# A nanobody against a helical face of antibiotic biosynthesis monooxygenase

The target is an antibiotic biosynthesis monooxygenase, or possibly one domain of it, from a Steroidobacteraceae bacterium.

Target sequence: MYRIVWEYDVRPEQITQFEQVYSSEGLWAQFFRNSADYIGTELFRATGETRRYITLDRWRSRAAYEAFRKTFAADYAHLDEWCERLVEHERTLGVTDDGKD

Starting nanobody, numbered sequentially rather than by an antibody scheme: EVQLLESGGGLVQPGGSLRLSCAASGRTYIGGGMGWFRQAPGKGREFVATIVWLTGRTYYGDSVKGRFTISRDNSKNTAYLQMNSLRAEDTAVYYCAAAKEPRLRVVRESDFDYWGQGTQVTVSS

Here is the predicted structure of the unmutated complex.
């Protein structure tokens, strides 16, 4: 299983839309479901924080994630660019890969 | 700016099939989706079919459900409308439309930012 963990500082006026876009049934999750090897996304709000969020994206393998990125490269880049309006900062906290299918 | 390049219309007998294509060209992202509306003489514009670009989710007007299939090819920036079991009532100008802003649902005429010039489809004996 391949896991990607992201952290976001969300613009105060965009919190509602951010939660809709990044939720487990939101626009990113629905976009990733074009791949049968996408497992899901979880959205967390950091304890004691009003605007700090974490997502955990799960894929069956790193290869599956990379194949999706290649197949949907233009769409991914455009959605990522559009989402910049929602956040002040984003960064990868890390990835984990247990090497299982 | 997005330009919509439409093809595939024409004359067909009742019961026949046609495939419409709509390719988006230019530098602008189309993340909301693409679809077709149609207008018969003396009538208003009618919703036919749409596809959400990022998800592939489809929506159909009641009069075409089960006969028409909309699909997309993200690598070609193109949507397709397969029209089967055509009837005289399907005779119209078919307009391709595209929505710029990413969203999960595109079904209303007001959801679309770009429109093609229209393609005539005529179903007659």
């Amino acid at each position: 299983m391949y896991r990607i963990v992201w952290e976001y500082d969300v613009r105060p006026e965009q919190i509602t839309q951010f939660e809709q876009v990044y939720s487990s049934e939101g626009l990113w999750a629905q976009f990733f479901r074009n791949s049968a090897d996408y497992i899901g996304t979880e959205l967390f709000r950091a304890t004691g924080e009003t605007r700090r969020y974490i997502t955990l994206d799960r894929w069956r393998s790193r290869a599956a994630y990379e194949a999706f990125r290649k197949t949907f490269a233009a769409d991914y880049a455009h959605l990522d660019e559009w989402c910049e309006r929602l956040v002040e900062h984003e960064r990868t906290l890390g990835v984990t890969d247990d090497g299982k299918d | 700016e997005v330009q919509l390049l439409e093809s595939g219309g024409g004359l067909v007998q009742p019961g026949g099939s046609l495939r419409l294509s709509c390719a988006a060209s230019g530098r602008t992202y189309i993340g909301g989706g693409m679809g077709w509306f149609r207008q018969a003489p003396g009538k208003g514009r009618e919703f036919v079919a749409t596809i959400v670009w990022l998800t592939g989710r489809t929506y159909y007007g009641d009069s075409v459900k089960g006969r028409f299939t909309i699909s997309r090819d993200n690598s070609k920036n193109t949507a397709y409308l397969q029209m089967n079991s055509l009837r005289a009532e399907d005779t119209a100008v078919y307009y391709c439309a595209a929505a710029k802003e990413p969203r999960l649902r595109v079904v209303r005429e007001s959801d679309f930012d770009y429109w093609g010039q229209g393609t005539q489809v005529t179903v007659s004996s």

The site lies on target helices, where hydrophobic Leu27, Phe31, Leu79 and Trp82 are accompanied by polar Gln30, Asn34, Asp75, His78 and Glu81. The nanobody meets it with its three binding loops (CDR1, CDR2 and CDR3) and part of its framework. All structures and effects on binding described here are computed, so they are plausible estimates and not measurements.

## CDR2 and the hydrophobic patch

If L54R+E101Q is introduced, the predicted verdict is severe impairment relative to the starting design. The binder's Leu54, in CDR2, rests against target Leu27, Phe31, Asp75 and Leu79, while Glu101, in CDR3, hydrogen-bonds to target Trp82. The candidate has no reliable bound arrangement, perhaps because charged arginine suits this largely oily patch poorly.

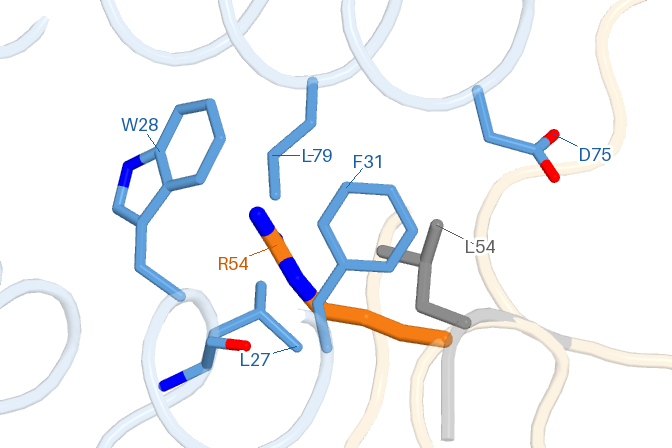
L54R overlaid on the earlier pose, with the old side chain gray, the new one orange, and target Leu27, Trp28, Phe31, Asp75 and Leu79 blue. Only one of the repeated predictions is pictured each time, with dashes for its possible hydrogen bonds; only those that persist from model to model count as bonds in the text.

For L54Q+L104M, the computed consequence for complex formation is a large loss. Both leucines originally touch target Leu27, and the one in CDR3 also meets target Gln30. The new contacts cannot be trusted, but glutamine would bring a polar amide among hydrocarbons.

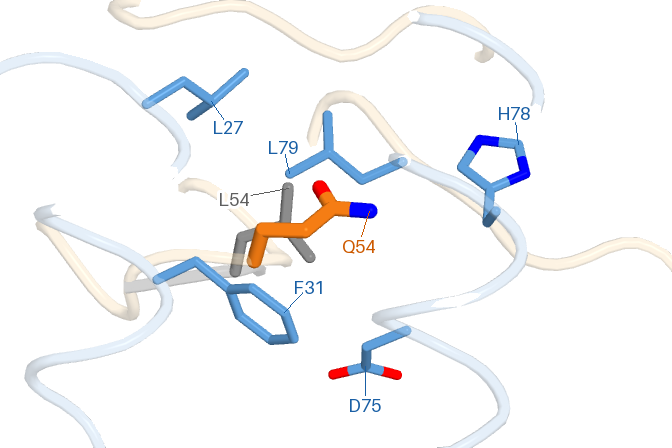
L54Q among target Leu27, Phe31, Asp75, His78 and Leu79.

What Y29Q+L54S is expected to do to binding is weaken it greatly. CDR1 gives up the Tyr29 ring that lies against target Asp75 and His78, and serine is probably too small and polar to stand in for leucine. No dependable complex emerges.

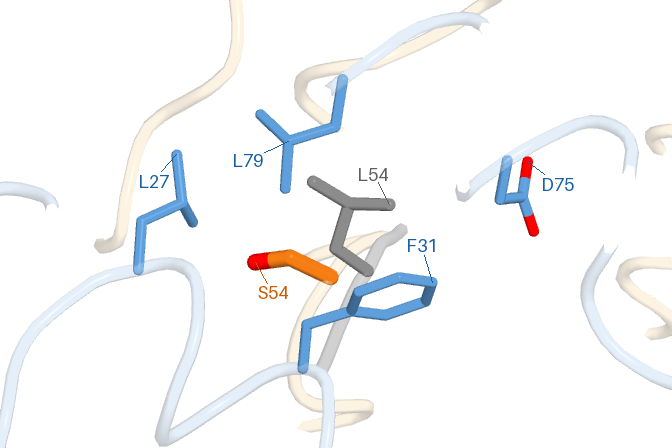
L54S overlaid on the earlier pose, with target Leu27, Phe31, Asp75 and Leu79.

## The flanking loops, CDR3 and CDR1

In the R103Y+L104D candidate, predicted recognition is poorer than in the starting design. Arg103 grazes target Leu27, whereas Tyr103 finds no lasting partner. Asp104 only brushes target Gln30, giving up leucine's packing there and on Leu27. That loss may outweigh a new contact between binder Pro102 and target Leu27.

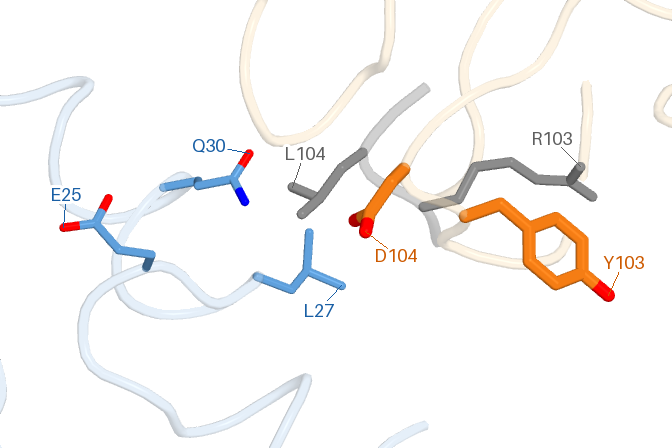
R103Y+L104D beside target Glu25, Leu27 and Gln30.

If Y29R+V107P is introduced, the modelled verdict is improvement. Arg29 leaves target Asp75 but keeps the packing on His78 and adds a salt bridge to Glu81. Position 107, in CDR3, has no stable contact as valine or proline, so the charge pair is the likelier explanation, although it is not tested alone. Both replacements are carried forward.

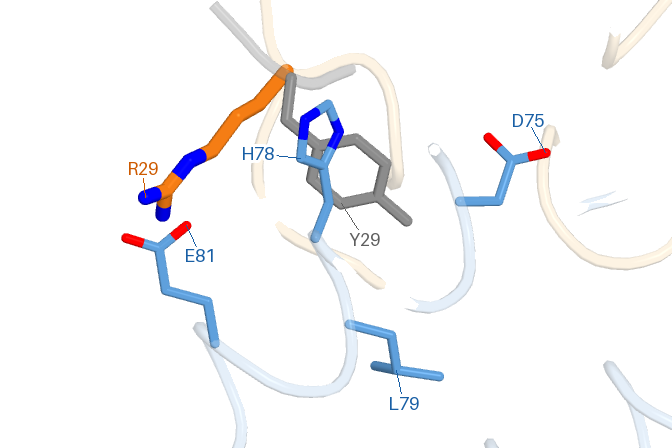
Y29R with target Asp75, His78, Leu79 and Glu81.

## Around target Leu27, Asp75 and Trp82

L54D+L104I brings a large predicted loss against the best design so far, and the binder cannot be placed with confidence. Both replaced leucines pack on target Leu27. Isoleucine preserves hydrophobicity at 104, but aspartate at 54 would have to shed water and sit near the like charge of target Asp75.

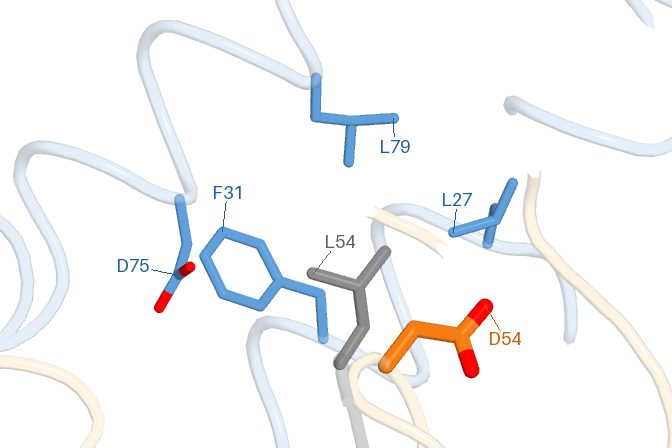
L54D overlaid on the earlier pose, with target Leu27, Phe31, Asp75 and Leu79.

What W53K+E101R does to computed binding is weaken it sharply. The binder's Trp53, in CDR2, hydrogen-bonds to target Asp75, and its Glu101 to target Trp82. The new geometry is uncertain, but lysine lacks tryptophan's rigid shape and arginine cannot take over as a hydrogen-bond acceptor; either could matter.

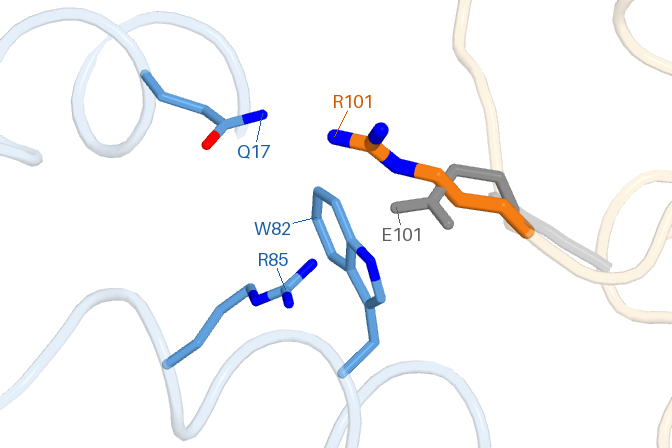
E101R with target Gln17, Trp82 and Arg85.

In the G26T+P102I candidate, modelled recognition is far poorer than in the best design so far, with no convincing pose. Gly26, in CDR1, makes no persistent contact, while Pro102 lies against target Leu79 and Trp82. Glycine and proline both have unusual backbone preferences, so altered loop shape is a possible cause.

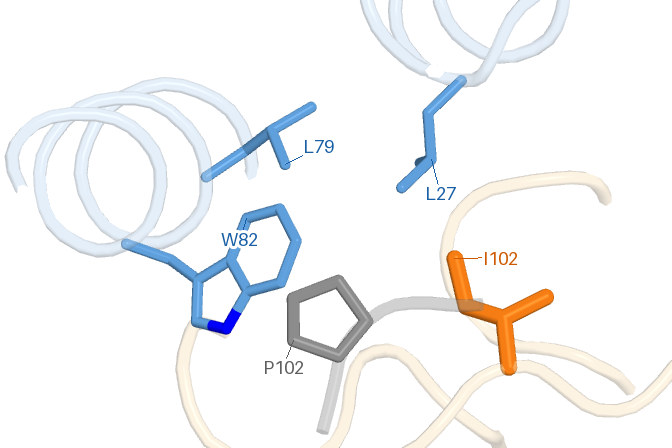
P102I overlaid on the earlier pose, with target Leu27, Leu79 and Trp82.

If R103K+L104R is introduced, the expected verdict is severe impairment. Lysine retains the charge at a position that only skims target Leu27, but arginine puts a long cation where leucine packs on target Leu27 and Gln30. It may fit badly, though no trustworthy complex is available to show this.

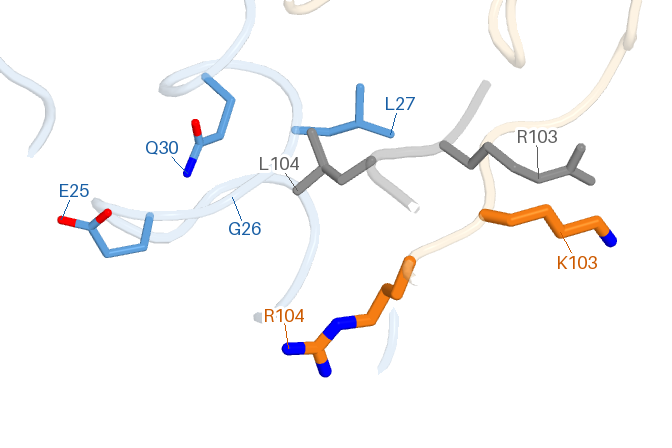
R103K+L104R overlaid on the earlier pose, with target Glu25, Gly26, Leu27 and Gln30.

For K100E+R103G, the predicted consequence is a gain. Lys100 has no regular partner, and Glu100 just reaches target His78; Gly103, like the arginine before it, grazes target Leu27. These contacts hardly explain the result, which may reflect reduced positive charge or greater freedom in CDR3. Both replacements are kept.

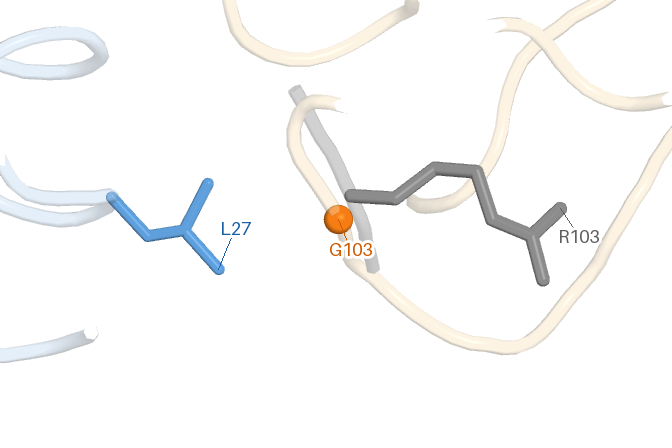
R103G beside target Leu27.

## Side-chain shape at the hydrophobic patch

What L54I+E101D does to predicted binding is weaken it greatly. Ile54 keeps target Leu27 and Phe31 and the backbone hydrogen bond to Asn34, but loses Asp75 and Leu79. Asp101 hydrogen-bonds to target Trp82, on which Glu101 by now simply packs, and binder Leu104 comes away from target Leu27 and Gln30. Isoleucine branches closer to the backbone than leucine and may span the patch less well.

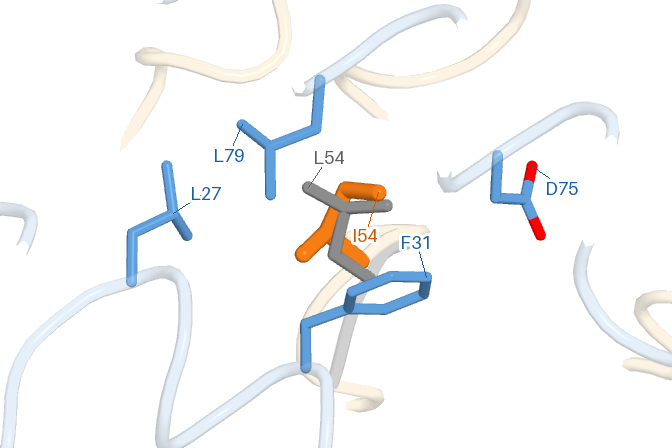
L54I, from L54I+E101D, with target Leu27, Phe31, Asp75 and Leu79.

In the L54I+E100D candidate, computed recognition is far poorer than in the best design so far. No pose is secure. Since Glu100 only brushes target His78, suspicion falls mainly on the disturbed packing at binder position 54.

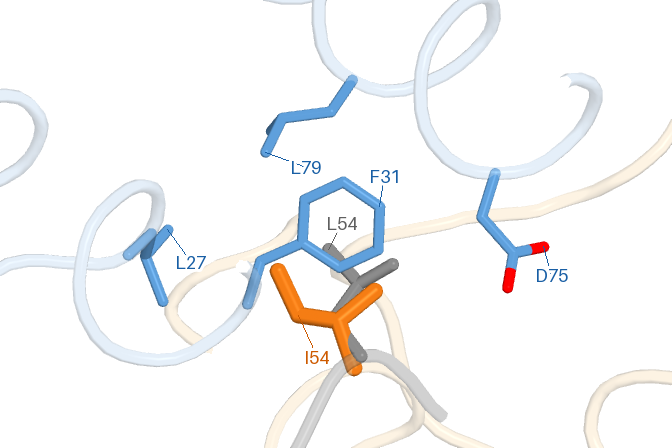
L54I, from L54I+E100D, with target Leu27, Phe31, Asp75 and Leu79.

If L54I+G103M is introduced, the modelled verdict is severe impairment, and the new contacts are unresolved. Methionine adds bulk where glycine skims target Leu27. Still, isoleucine has now fared badly with three different companions, suggesting that position 54 needs more than hydrophobicity.

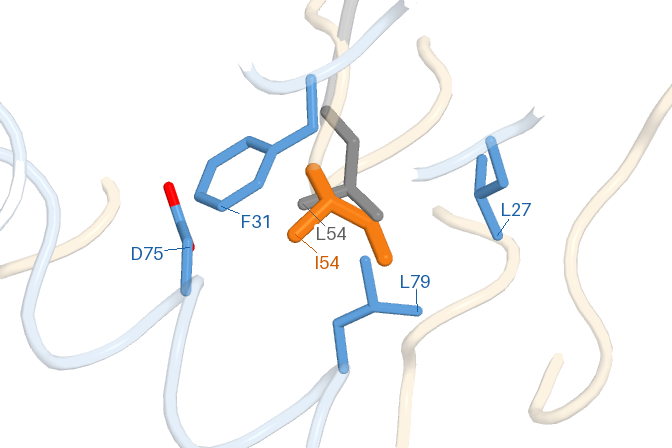
L54I, from L54I+G103M, with target Leu27, Phe31, Asp75 and Leu79.

## Polar contacts and the periphery

G56Q+L104N brings a computed gain in complex formation. In CDR2, Gln56 hydrogen-bonds to target Asn34, where glycine has no stable contact. Asn104 gives up target Leu27 but still packs on Gln30 and now hydrogen-bonds to it. Neutral amides both donate and accept hydrogen bonds, which plausibly suits these two target amides, though the credit cannot be divided.

Elsewhere in the binder, framework Arg72 trades its hydrogen bond to target Asn34 for a salt bridge with target Asp75, framework Asn74 loses its bond to that aspartate, and Pro102 leaves target Leu79. This candidate becomes the best design so far.

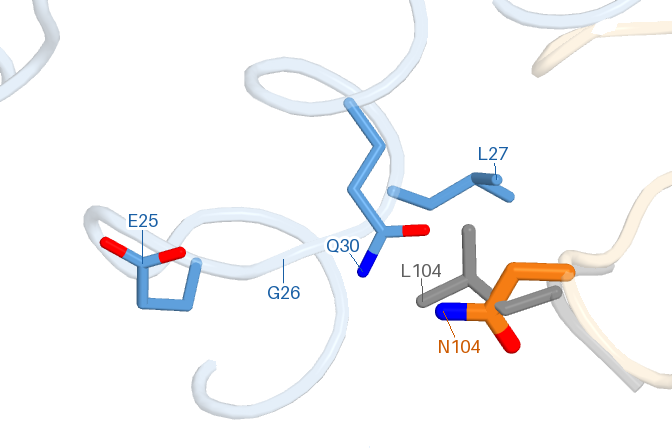
L104N with target Glu25, Gly26, Leu27 and Gln30.

What R29K+L54E is predicted to do to binding is weaken it drastically, leaving no credible pose. Lysine keeps the charge that Arg29 offers target Glu81, though with less reach. Glutamate is the likelier problem, as it substitutes an acid for leucine's packing right beside target Asp75.

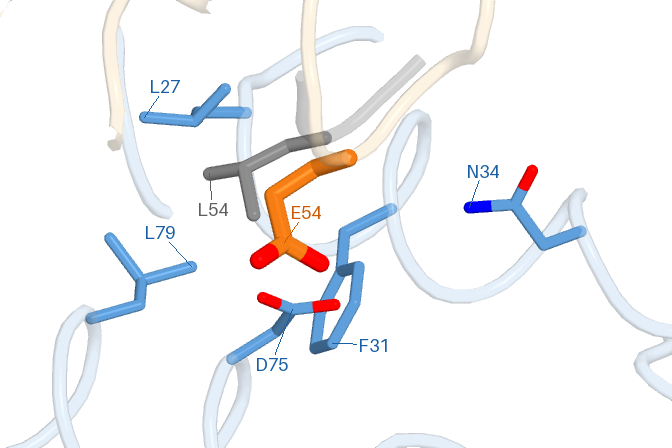
L54E overlaid on the earlier pose, with target Leu27, Phe31, Asn34, Asp75 and Leu79.

In the R57N+V106I candidate, expected recognition is about equal to that of the best design so far. Neither position 57 in CDR2 nor 106 in CDR3 engages the target consistently, before or after, which fits the indifferent result. Neither replacement is kept.

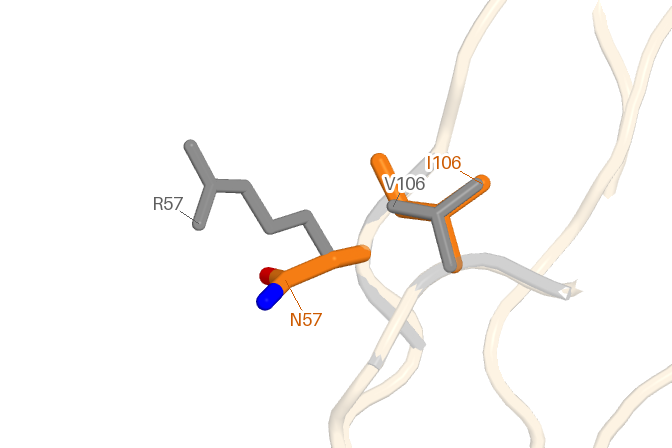
R57N+V106I, with no target residue close enough to be drawn.

## The interface as a whole

The best design overall carries Y29R+G56Q+K100E+R103G+L104N+V107P. It is predicted to bind far better than the starting nanobody, with a confidently modelled interface.

Final sequence: EVQLLESGGGLVQPGGSLRLSCAASGRTRIGGGMGWFRQAPGKGREFVATIVWLTQRTYYGDSVKGRFTISRDNSKNTAYLQMNSLRAEDTAVYYCAAAEEPGNRVPRESDFDYWGQGTQVTVSS

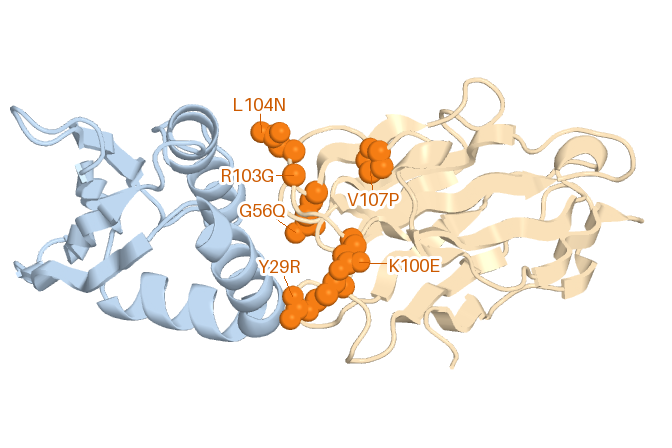
The whole final complex, with the target pale blue, the binder pale orange and side chains that differ from the start as orange spheres.

The predictions favor leucine at binder position 54, covering target Leu27, Phe31, Asp75 and Leu79. Around it they favor matched polar groups: Arg29 for target Glu81, Trp53 and Arg72 for target Asp75, and neutral amides at 56 and 104 for target Asn34 and Gln30. Further packing comes from Thr55 on target Gln30, Asn74 on target Phe72, Glu101 on target Trp82, and Pro102 on target His78 and Trp82.

They disfavor charged, polar or β-branched substitutes for Leu54, either charge at 104, cations at 53 and 101 together, and the joint replacement of Gly26 and Pro102. Because every replacement comes paired with another, these preferences are inferences. The best supported is to keep Leu54 and seek gains among the polar contacts around it.